# Substitutions at a nanobody interface with a response regulatory domain

The target was a response regulatory domain-containing protein from Acidobacteriota, possibly just one domain of it: MKPLNVVIAQRECKTAETLARDLQNHFKMIAVARDLEEMRRTVPKHRADVAIIDLEAASLIEVDQLRREYPELTIVCTHRLADEGMWQAALSSGAQDCCHPSDVRSIVLAASRTQVMSRTTAA

The starting binder was a nanobody of 125 residues: QVQLQESGGGLVQPGGSLRLSCAASGLTISNYNMGWFRQAPGKEREFVAMIRSIDGSTDYADSVKGRFTISRDNGKNTVYLQMDSLKPEDTAVYYCAASRVYIDGGPSPELYGSWGQGTQVTVSS

Backbone model:
């Protein structure tokens, strides 16, 4: 179990509950938000370390905005069509990874990694 | 090893009271959303009450609101269900459960990762 507080943004109720069920033994606390507006309230309320954001609930522009608003927040995107193009687009928006919503192992690994930005000087 | 042990069930007359206890080991109840569920023969397990880890707030099924009270004693690592004004339809096996998941209105049974063995409550006319 990781000592991390996680917020899930997922509009589809059954998918959100399935993901929360599959993640509940991996993290300290899981909160579910139905959209990004609710997630913005939920992040500070639960002192979230990680946001798992489905790209049917939020756009990549909104992911970028959230990343800038909360620089310490780890963002993992999910999408049912998480191909290489979607993955590259998510990383460009500031996400740590983009995974299929059923790929619990990849989600846990991405959520547990320290944000890595290769830098030789302060940016 | 996580274990939840219910006690306090039994046979009671309609209108009577019982207090159920759920002693926890292998987890600290203040870090969990703690809940009570019940299952009558031939029926699905249904939500009864929960107490949230984050702020100690409570939620109840409509069928028990005003009659049942959930509470906890963090020092004894124990959750309680005070059941007053008991009715025959309250007859069921009562289960204690623990969850790390927060959803408004309480998580469904599938979102509880730890369960007790259950204690029988029978309200006999």
């Amino acid at each position: 179990m990781k000592p991390l507080n996680v917020v899930i943004a997922q509009r589809e109720c059954k998918t959100a509950e399935t993901l929360a069920r599959d993640l509940q033994n991996h993290f300290k606390m899981i909160a579910v938000a139905r959209d990004l507006e609710e997630m913005r309230r939920t992040v500070p309320k639960h002192r979230a370390d990680v946001a798992i954001i489905d790209l049917e609930a939020a756009s990549l522009i909104e992911v970028d905005q959230l990343r800038r608003e909360y620089p310490e927040l780890t963002i993992v995107c999910t999408h049912r069509l998480a191909d290489e193009g979607m993955w590259q687009a998510a990383l460009s928006s500031g996400a740590q990874d983009c995974c299929h919503p059923s790929d619990v192992r990849s989600i846990v690994l991405a959520a547990s990694r320290t944000q890595v930005m290769s830098r030789t000087t302060a940016a | 090893q996580v274990q939840l042990q219910e006690s306090g069930g039994g046979l009671v007359q309609p209108g009577g009271s019982l207090r159920l206890s759920c002693a926890a080991s292998g987890l600290t109840i203040s870090n969990y959303n703690m809940g009570w569920f019940r299952q009558a023969p031939g029926k699905e397990r249904e939500f009864v009450a929960m107490i949230r880890s984050i702020d100690g707030s409570t939620d109840y099924a409509d069928s028990v609101k005003g009659r049942f009270t959930i509470s906890r004693d963090n020092g004894k690592n124990t959750v309680y269900l005070q059941m007053d004004s008991l009715k025959p339809e309250d007859t069921a096996v009562y289960y204690c459960a623990a969850s790390r998941v927060y959803i408004d209105g309480g998580p469904s049974p599938e979102l509880y990762g730890s369960w007790g063995q259950g204690t029988q409550v029978t309200v006999s006319s």

The site centred on the target's strand from M29 to V32, flanked by a helix bearing E17, A20, R21 and Q24 and another bearing E38, R41, K45 and H46. The nanobody's CDR3 lay along the strand, making backbone hydrogen bonds through R100 and Y102, while I54 of CDR2 rested against target H46. Numbering is sequential along each chain and follows no antibody scheme.

All structures and binding outcomes here were computed, and none came from an assay. Each variant was made from the best design so far, called the parent, and compared with it.

## CDR3 and the flanking helices

The first variant, L to Y at position 111 in CDR3, scored below the parent. The leucine had nestled against target E17, A20 and R21, whereas the tyrosine variant could not be placed reliably. A patch formed by an alanine and the carbon stems of two charged residues may suit leucine better than a long phenolic side chain.

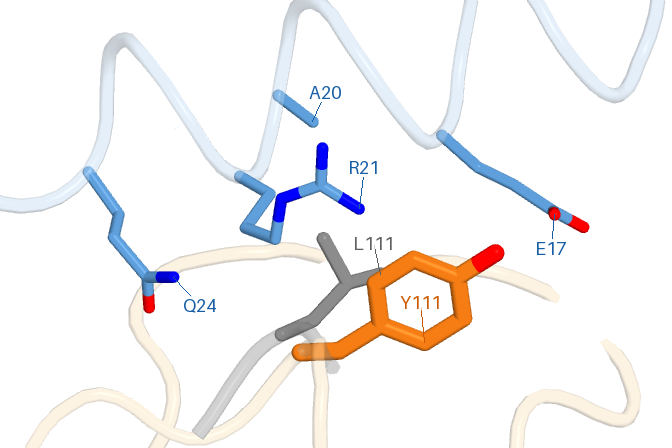
L to Y at position 111, with the old side chain in gray, the new one in orange, and target E17, A20, R21 and Q24 in blue. Throughout, dashed lines are the polar contacts of just the one model drawn; the discussion ignores those that don't recur across predictions.

S to M at position 108, also in CDR3, was predicted to diminish binding. The serine had only grazed target E17, and methionine gave no dependable binding geometry. There may have been little room for a longer side chain.

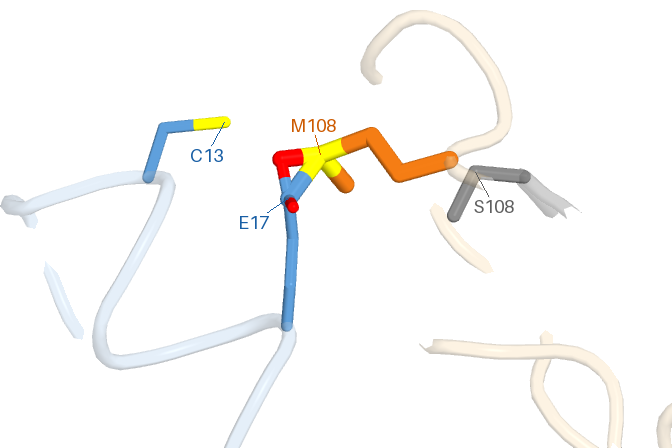
S to M at position 108, near target C13 and E17.

Two residues along, E to S at position 110 scored above the parent and was carried forward. Both side chains made only marginal contact with target R21 and Q24, so the contacts did not explain the gain.

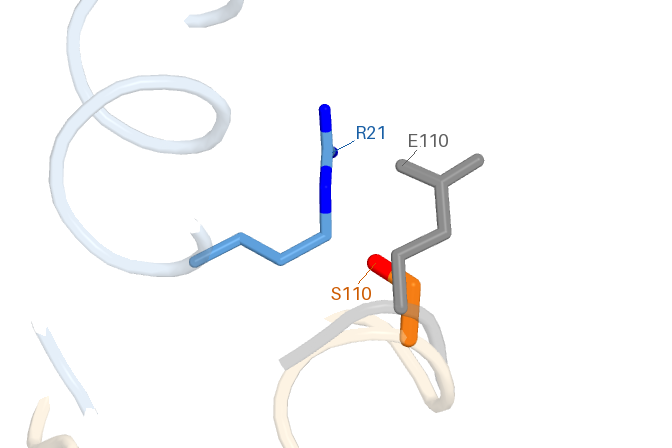
E to S at position 110, beside target R21.

D to R at position 104 in CDR3 was predicted to boost binding, and this variant became the parent. The aspartate had sat close to the negatively charged target E38. Arginine removed that repulsion, though it approached a like charge of its own in target R41, and binder Y102 lost its packing against target H46. Relief near E38 plausibly outweighed those costs, since a long, flexible arginine has more freedom to position its charge.

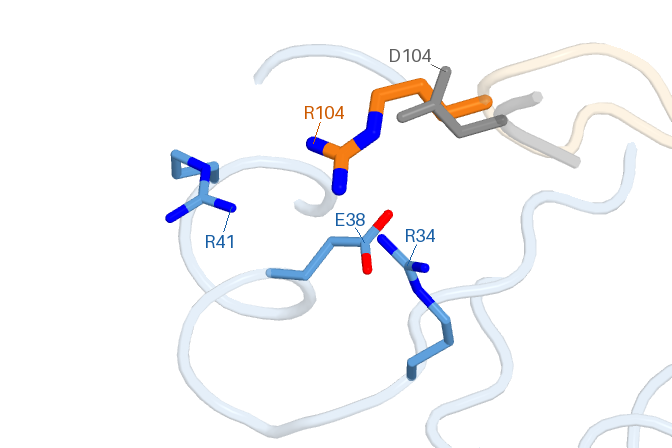
D to R at position 104, with target R34, E38 and R41.

## The central strand and its surroundings

Y to F at position 102 in CDR3 scored far below the parent. The tyrosine had paired its backbone with target I30 and V32 and leaned on A31. With only the hydroxyl removed, the complex no longer had a trustworthy arrangement. The backbone bonds did not involve that group, so the size of the loss had no clear explanation in the contacts.

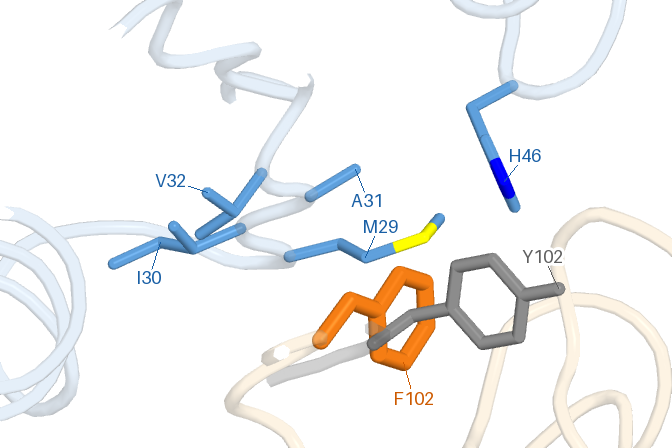
Y to F at position 102, with target M29 through V32 and H46.

S to N at position 108 was predicted to diminish binding sharply. In this parent the serine made a hydrogen bond to target E17, while the asparagine variant's placement was uncertain. Asparagine can also donate hydrogen bonds, but its greater reach and bulk may have fitted poorly here.

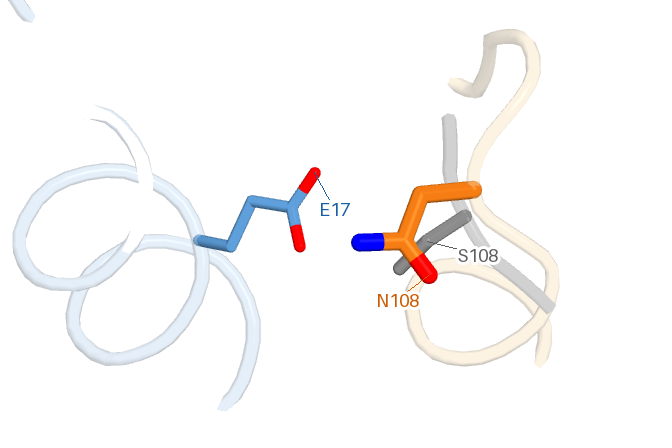
S to N at position 108, laid onto the parent's pose beside target E17.

In CDR1, N to T at position 33 scored far below the parent. The asparagine had merely brushed target M29, yet the variant yielded no reliable complex. So faint a contact could hardly account for the loss, and the branched threonine may instead have disturbed the nanobody's own loops.

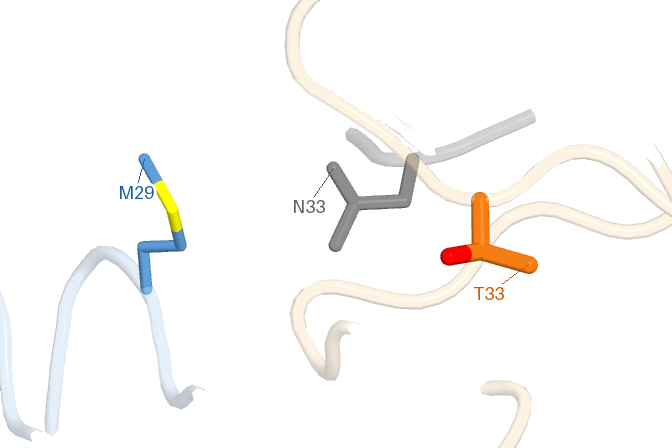
N to T at position 33, near target M29.

In CDR2, I to F at position 54 scored below the parent. The isoleucine had packed against target M29, H46 and R47, and phenylalanine kept M29 and H46 but lost R47. Elsewhere, binder Y102 regained target H46 and binder R104 was no longer close to target R41, but these changes did not compensate. The flat ring probably matched the surface less well than a branched aliphatic group.

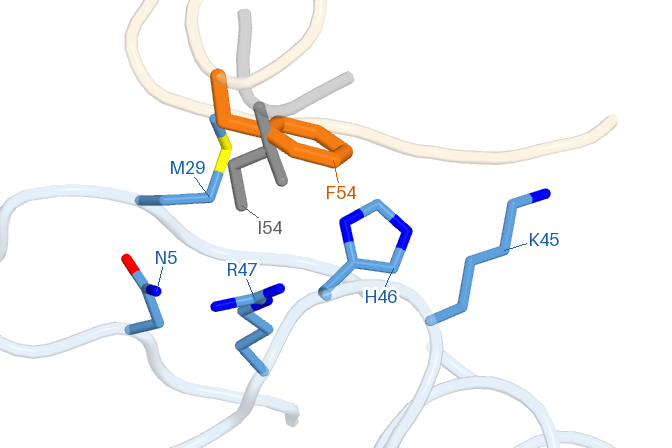
I to F at position 54, among target N5, M29, K45, H46 and R47.

I to P at position 54 was predicted to diminish binding greatly. No well-defined interface replaced the isoleucine's packing with target M29, H46 and R47. Proline has less reach and restricts the backbone, so it may have both removed packing and distorted CDR2.

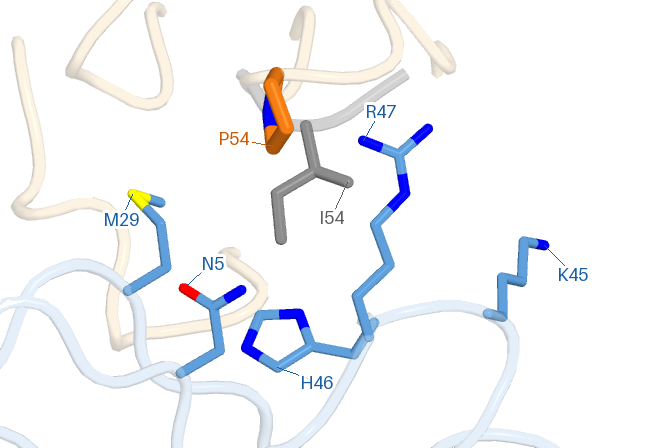
I to P at position 54, superimposed on the parent's pose near target M29, H46 and R47.

The next variant combined N to V at position 31 in CDR1 with I to A at position 103 in CDR3, and scored far below the parent. Binder N31 had scarcely reached target M29, while I103 had packed against target V32. The variant could not be positioned with confidence. Trimming a hydrophobic contact on the strand was a plausible cause, but neither substitution was tested alone.

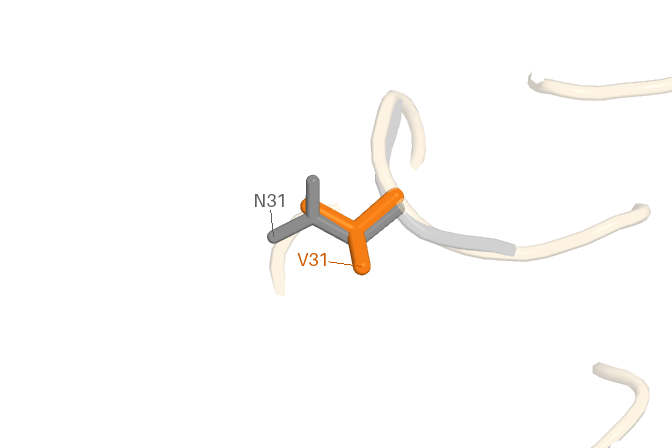
N to V at position 31, laid onto the parent's pose, with no target residue near enough to draw.

Together, Y to M at position 102 and S to D at position 110 were predicted to diminish binding substantially. In the parent, Y102 had bonded to the backbone of target I30 and V32 and touched A31, and S110 had made a hydrogen bond to target R21. The variant's binding mode was unresolved. Either the loss of the ring or the return of an acid at 110 could have been responsible.

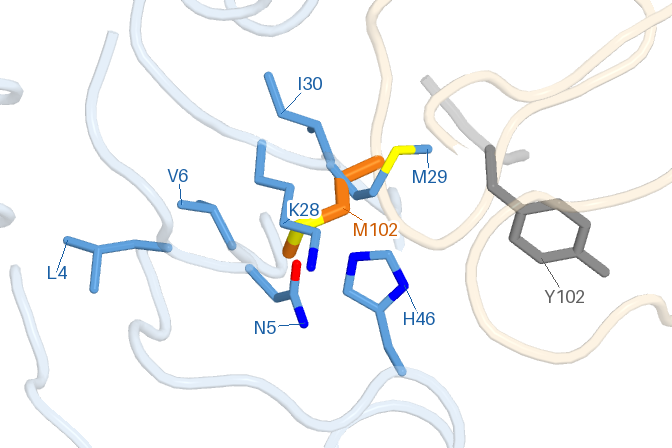
Y to M at position 102, overlaid on the parent's pose with target residues including K28, M29, I30 and H46.

On its own, Y to R at position 102 scored far below the parent. The tyrosine's strand pairing and contact with target A31 gave way to an uncertain complex. Arginine may have been a poor substitute for the ring's shape, and its charge was probably unwelcome on a surface already bearing target K28, K45 and R47.

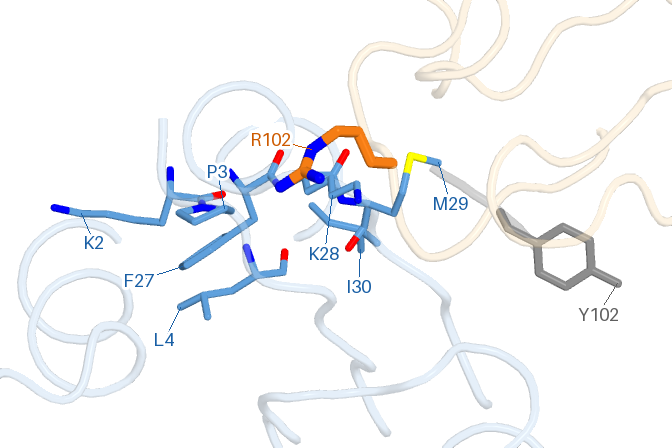
Y to R at position 102, laid onto the parent's pose with target K2 through L4 and F27 through I30.

## CDR3 along the helix from target E17 to Q24

A variant carrying S to E at position 110 and L to F at position 111 scored far below the parent. The serine had bonded to target R21 and the leucine had covered target E17, A20 and R21, but the new residues could not be located reliably. Glutamate at 110 and an aromatic ring at 111 had each been disfavored earlier, so both may have contributed.

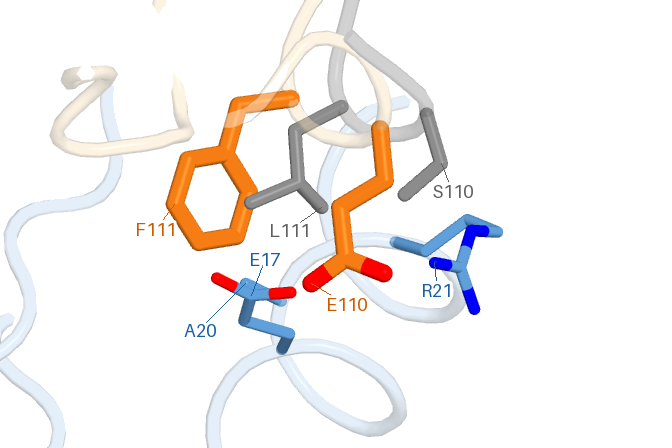
S to E at position 110 and L to F at position 111, overlaid on the parent's pose with target E17, A20 and R21.

S to P at position 108 was predicted to boost binding and was kept. Proline exchanged the serine's hydrogen bond to target E17 for packing against the same residue, and binder R104 gained a salt bridge with target E38. Unlike methionine or asparagine, proline is a compact ring that restrains the backbone, and it may have held CDR3 in a shape suited to both helices.

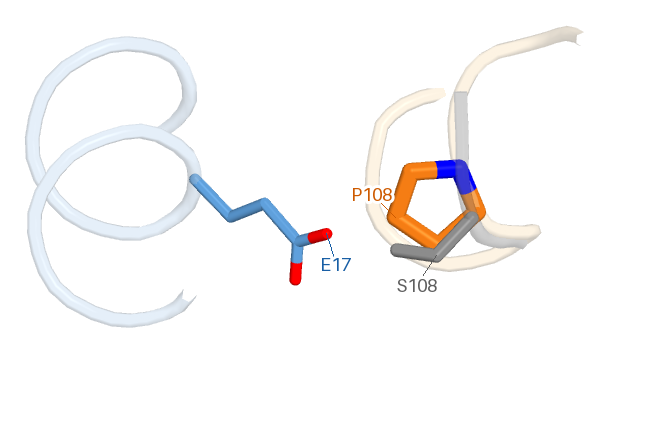
S to P at position 108, beside target E17.

## The paired strands and the rim of the site

Y to F at position 102, now made in the parent containing P108, scored below that parent. This time phenylalanine preserved the backbone bonds to target I30 and V32 and added packing with A31 and H46, but binder R100 lost a hydrogen bond to the backbone of target K28. Tyrosine had been preferred in both backgrounds, suggesting that its hydroxyl helped seat this stretch of CDR3 in a way that extra packing could not replace.

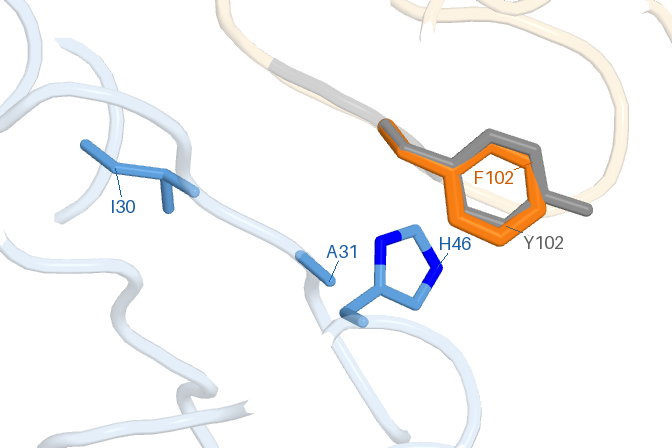
Y to F at position 102, with target I30, A31 and H46.

D to G at position 55 in CDR2, together with R to N at position 100 in CDR3, scored above the parent, and both were carried forward. Glycine gave up the aspartate's salt bridge with target K45 and made no lasting contact. Asparagine lost the arginine's packing with target M1 but kept its bonds to the backbone of K28 and I30. It added packing against target M29 and hydrogen bonds to the backbone of Q24 and F27 and the side chain of Q24.

Nearby, binder V101 shifted from target A20 to Q24, and the backbone of binder L111 also bonded to Q24. A short amide that both donates and accepts hydrogen bonds suits exposed backbone, making this network an attractive explanation, although its effect could not be separated from that of the glycine.

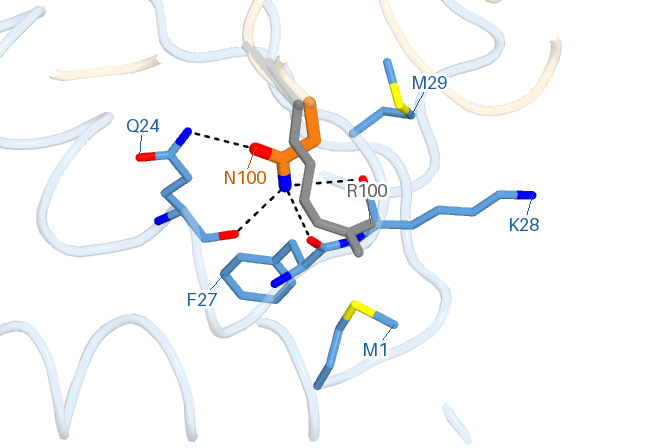
R to N at position 100, with target M1, Q24, F27, K28 and M29.

I to L at position 103 was predicted to diminish binding severely. Leucine still touched target V32, and binder V101 and Y102 gained packing with target I30 and H46, respectively. However, binder I54 lost target R47, P108 lost target E17, and N100 lost its bond to the side chain of target Q24. Isoleucine branches next to the backbone and favors an extended strand, so moving that branch may have shifted the whole interface.

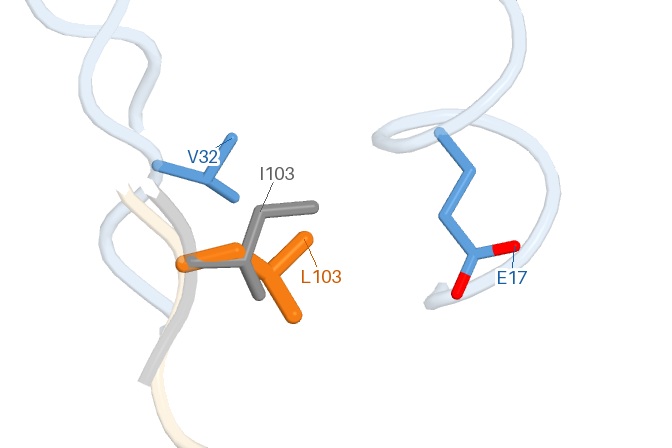
I to L at position 103, with target E17 and V32.

S to V at position 110 scored about level with the parent, which was retained. The serine had no persistent target contact in this parent, and valine only skimmed target R21, consistent with a peripheral position that tolerated either small, uncharged residue.

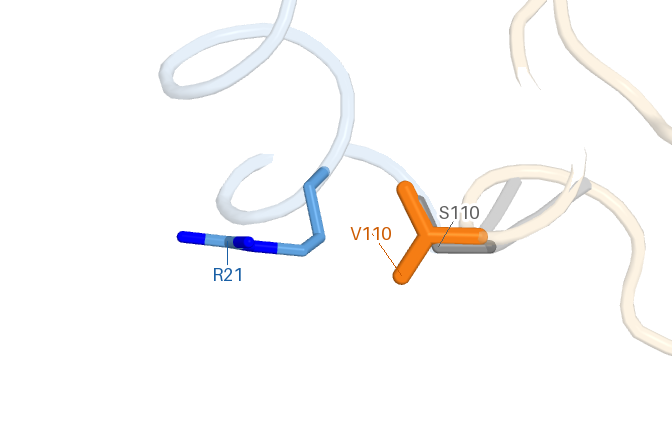
S to V at position 110, beside target R21.

## The interface as a whole

The best design carried G55, N100, R104, P108 and S110, and scored far above the starting nanobody with a confidently predicted interface: QVQLQESGGGLVQPGGSLRLSCAASGLTISNYNMGWFRQAPGKEREFVAMIRSIGGSTDYADSVKGRFTISRDNGKNTVYLQMDSLKPEDTAVYYCAASNVYIRGGPPPSLYGSWGQGTQVTVSS

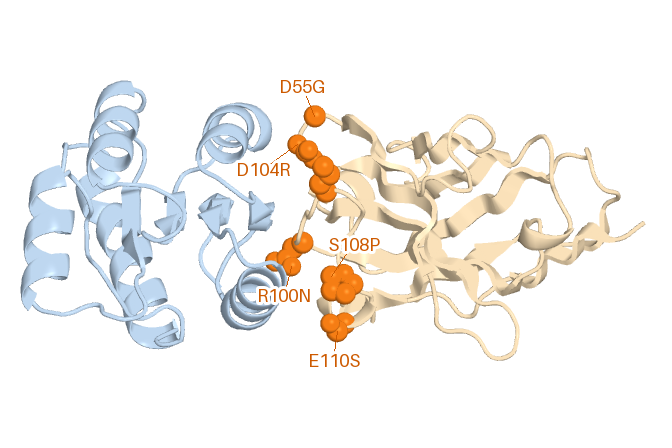
The final complex, with the target in pale blue, the binder in pale orange and the side chains that differ from the start as orange spheres.

The predictions favored a binder whose CDR3 paired its backbone with target I30 and V32, with tyrosine at 102 and isoleucine at 103. On either side they favored aliphatic packing, from I54 against target M29, H46 and R47 and from L111 against target A20 and R21. They preferred arginine to aspartate at 104 opposite target E38, proline at 108 against target E17, and a small neutral residue at 110. Asparagine at 100, favored in combination with glycine at 55, supplied hydrogen bonds to target Q24 and the following loop.

The changes to avoid, by these predictions, were aromatic rings at binder positions 54 and 111, proline at 54, longer side chains at 108, and acids at 104 or 110. Even modest substitutions, such as Y to F at position 102, I to L at position 103 and N to T at position 33, were predicted to diminish binding, so chemical similarity was a poor guide near the central strand.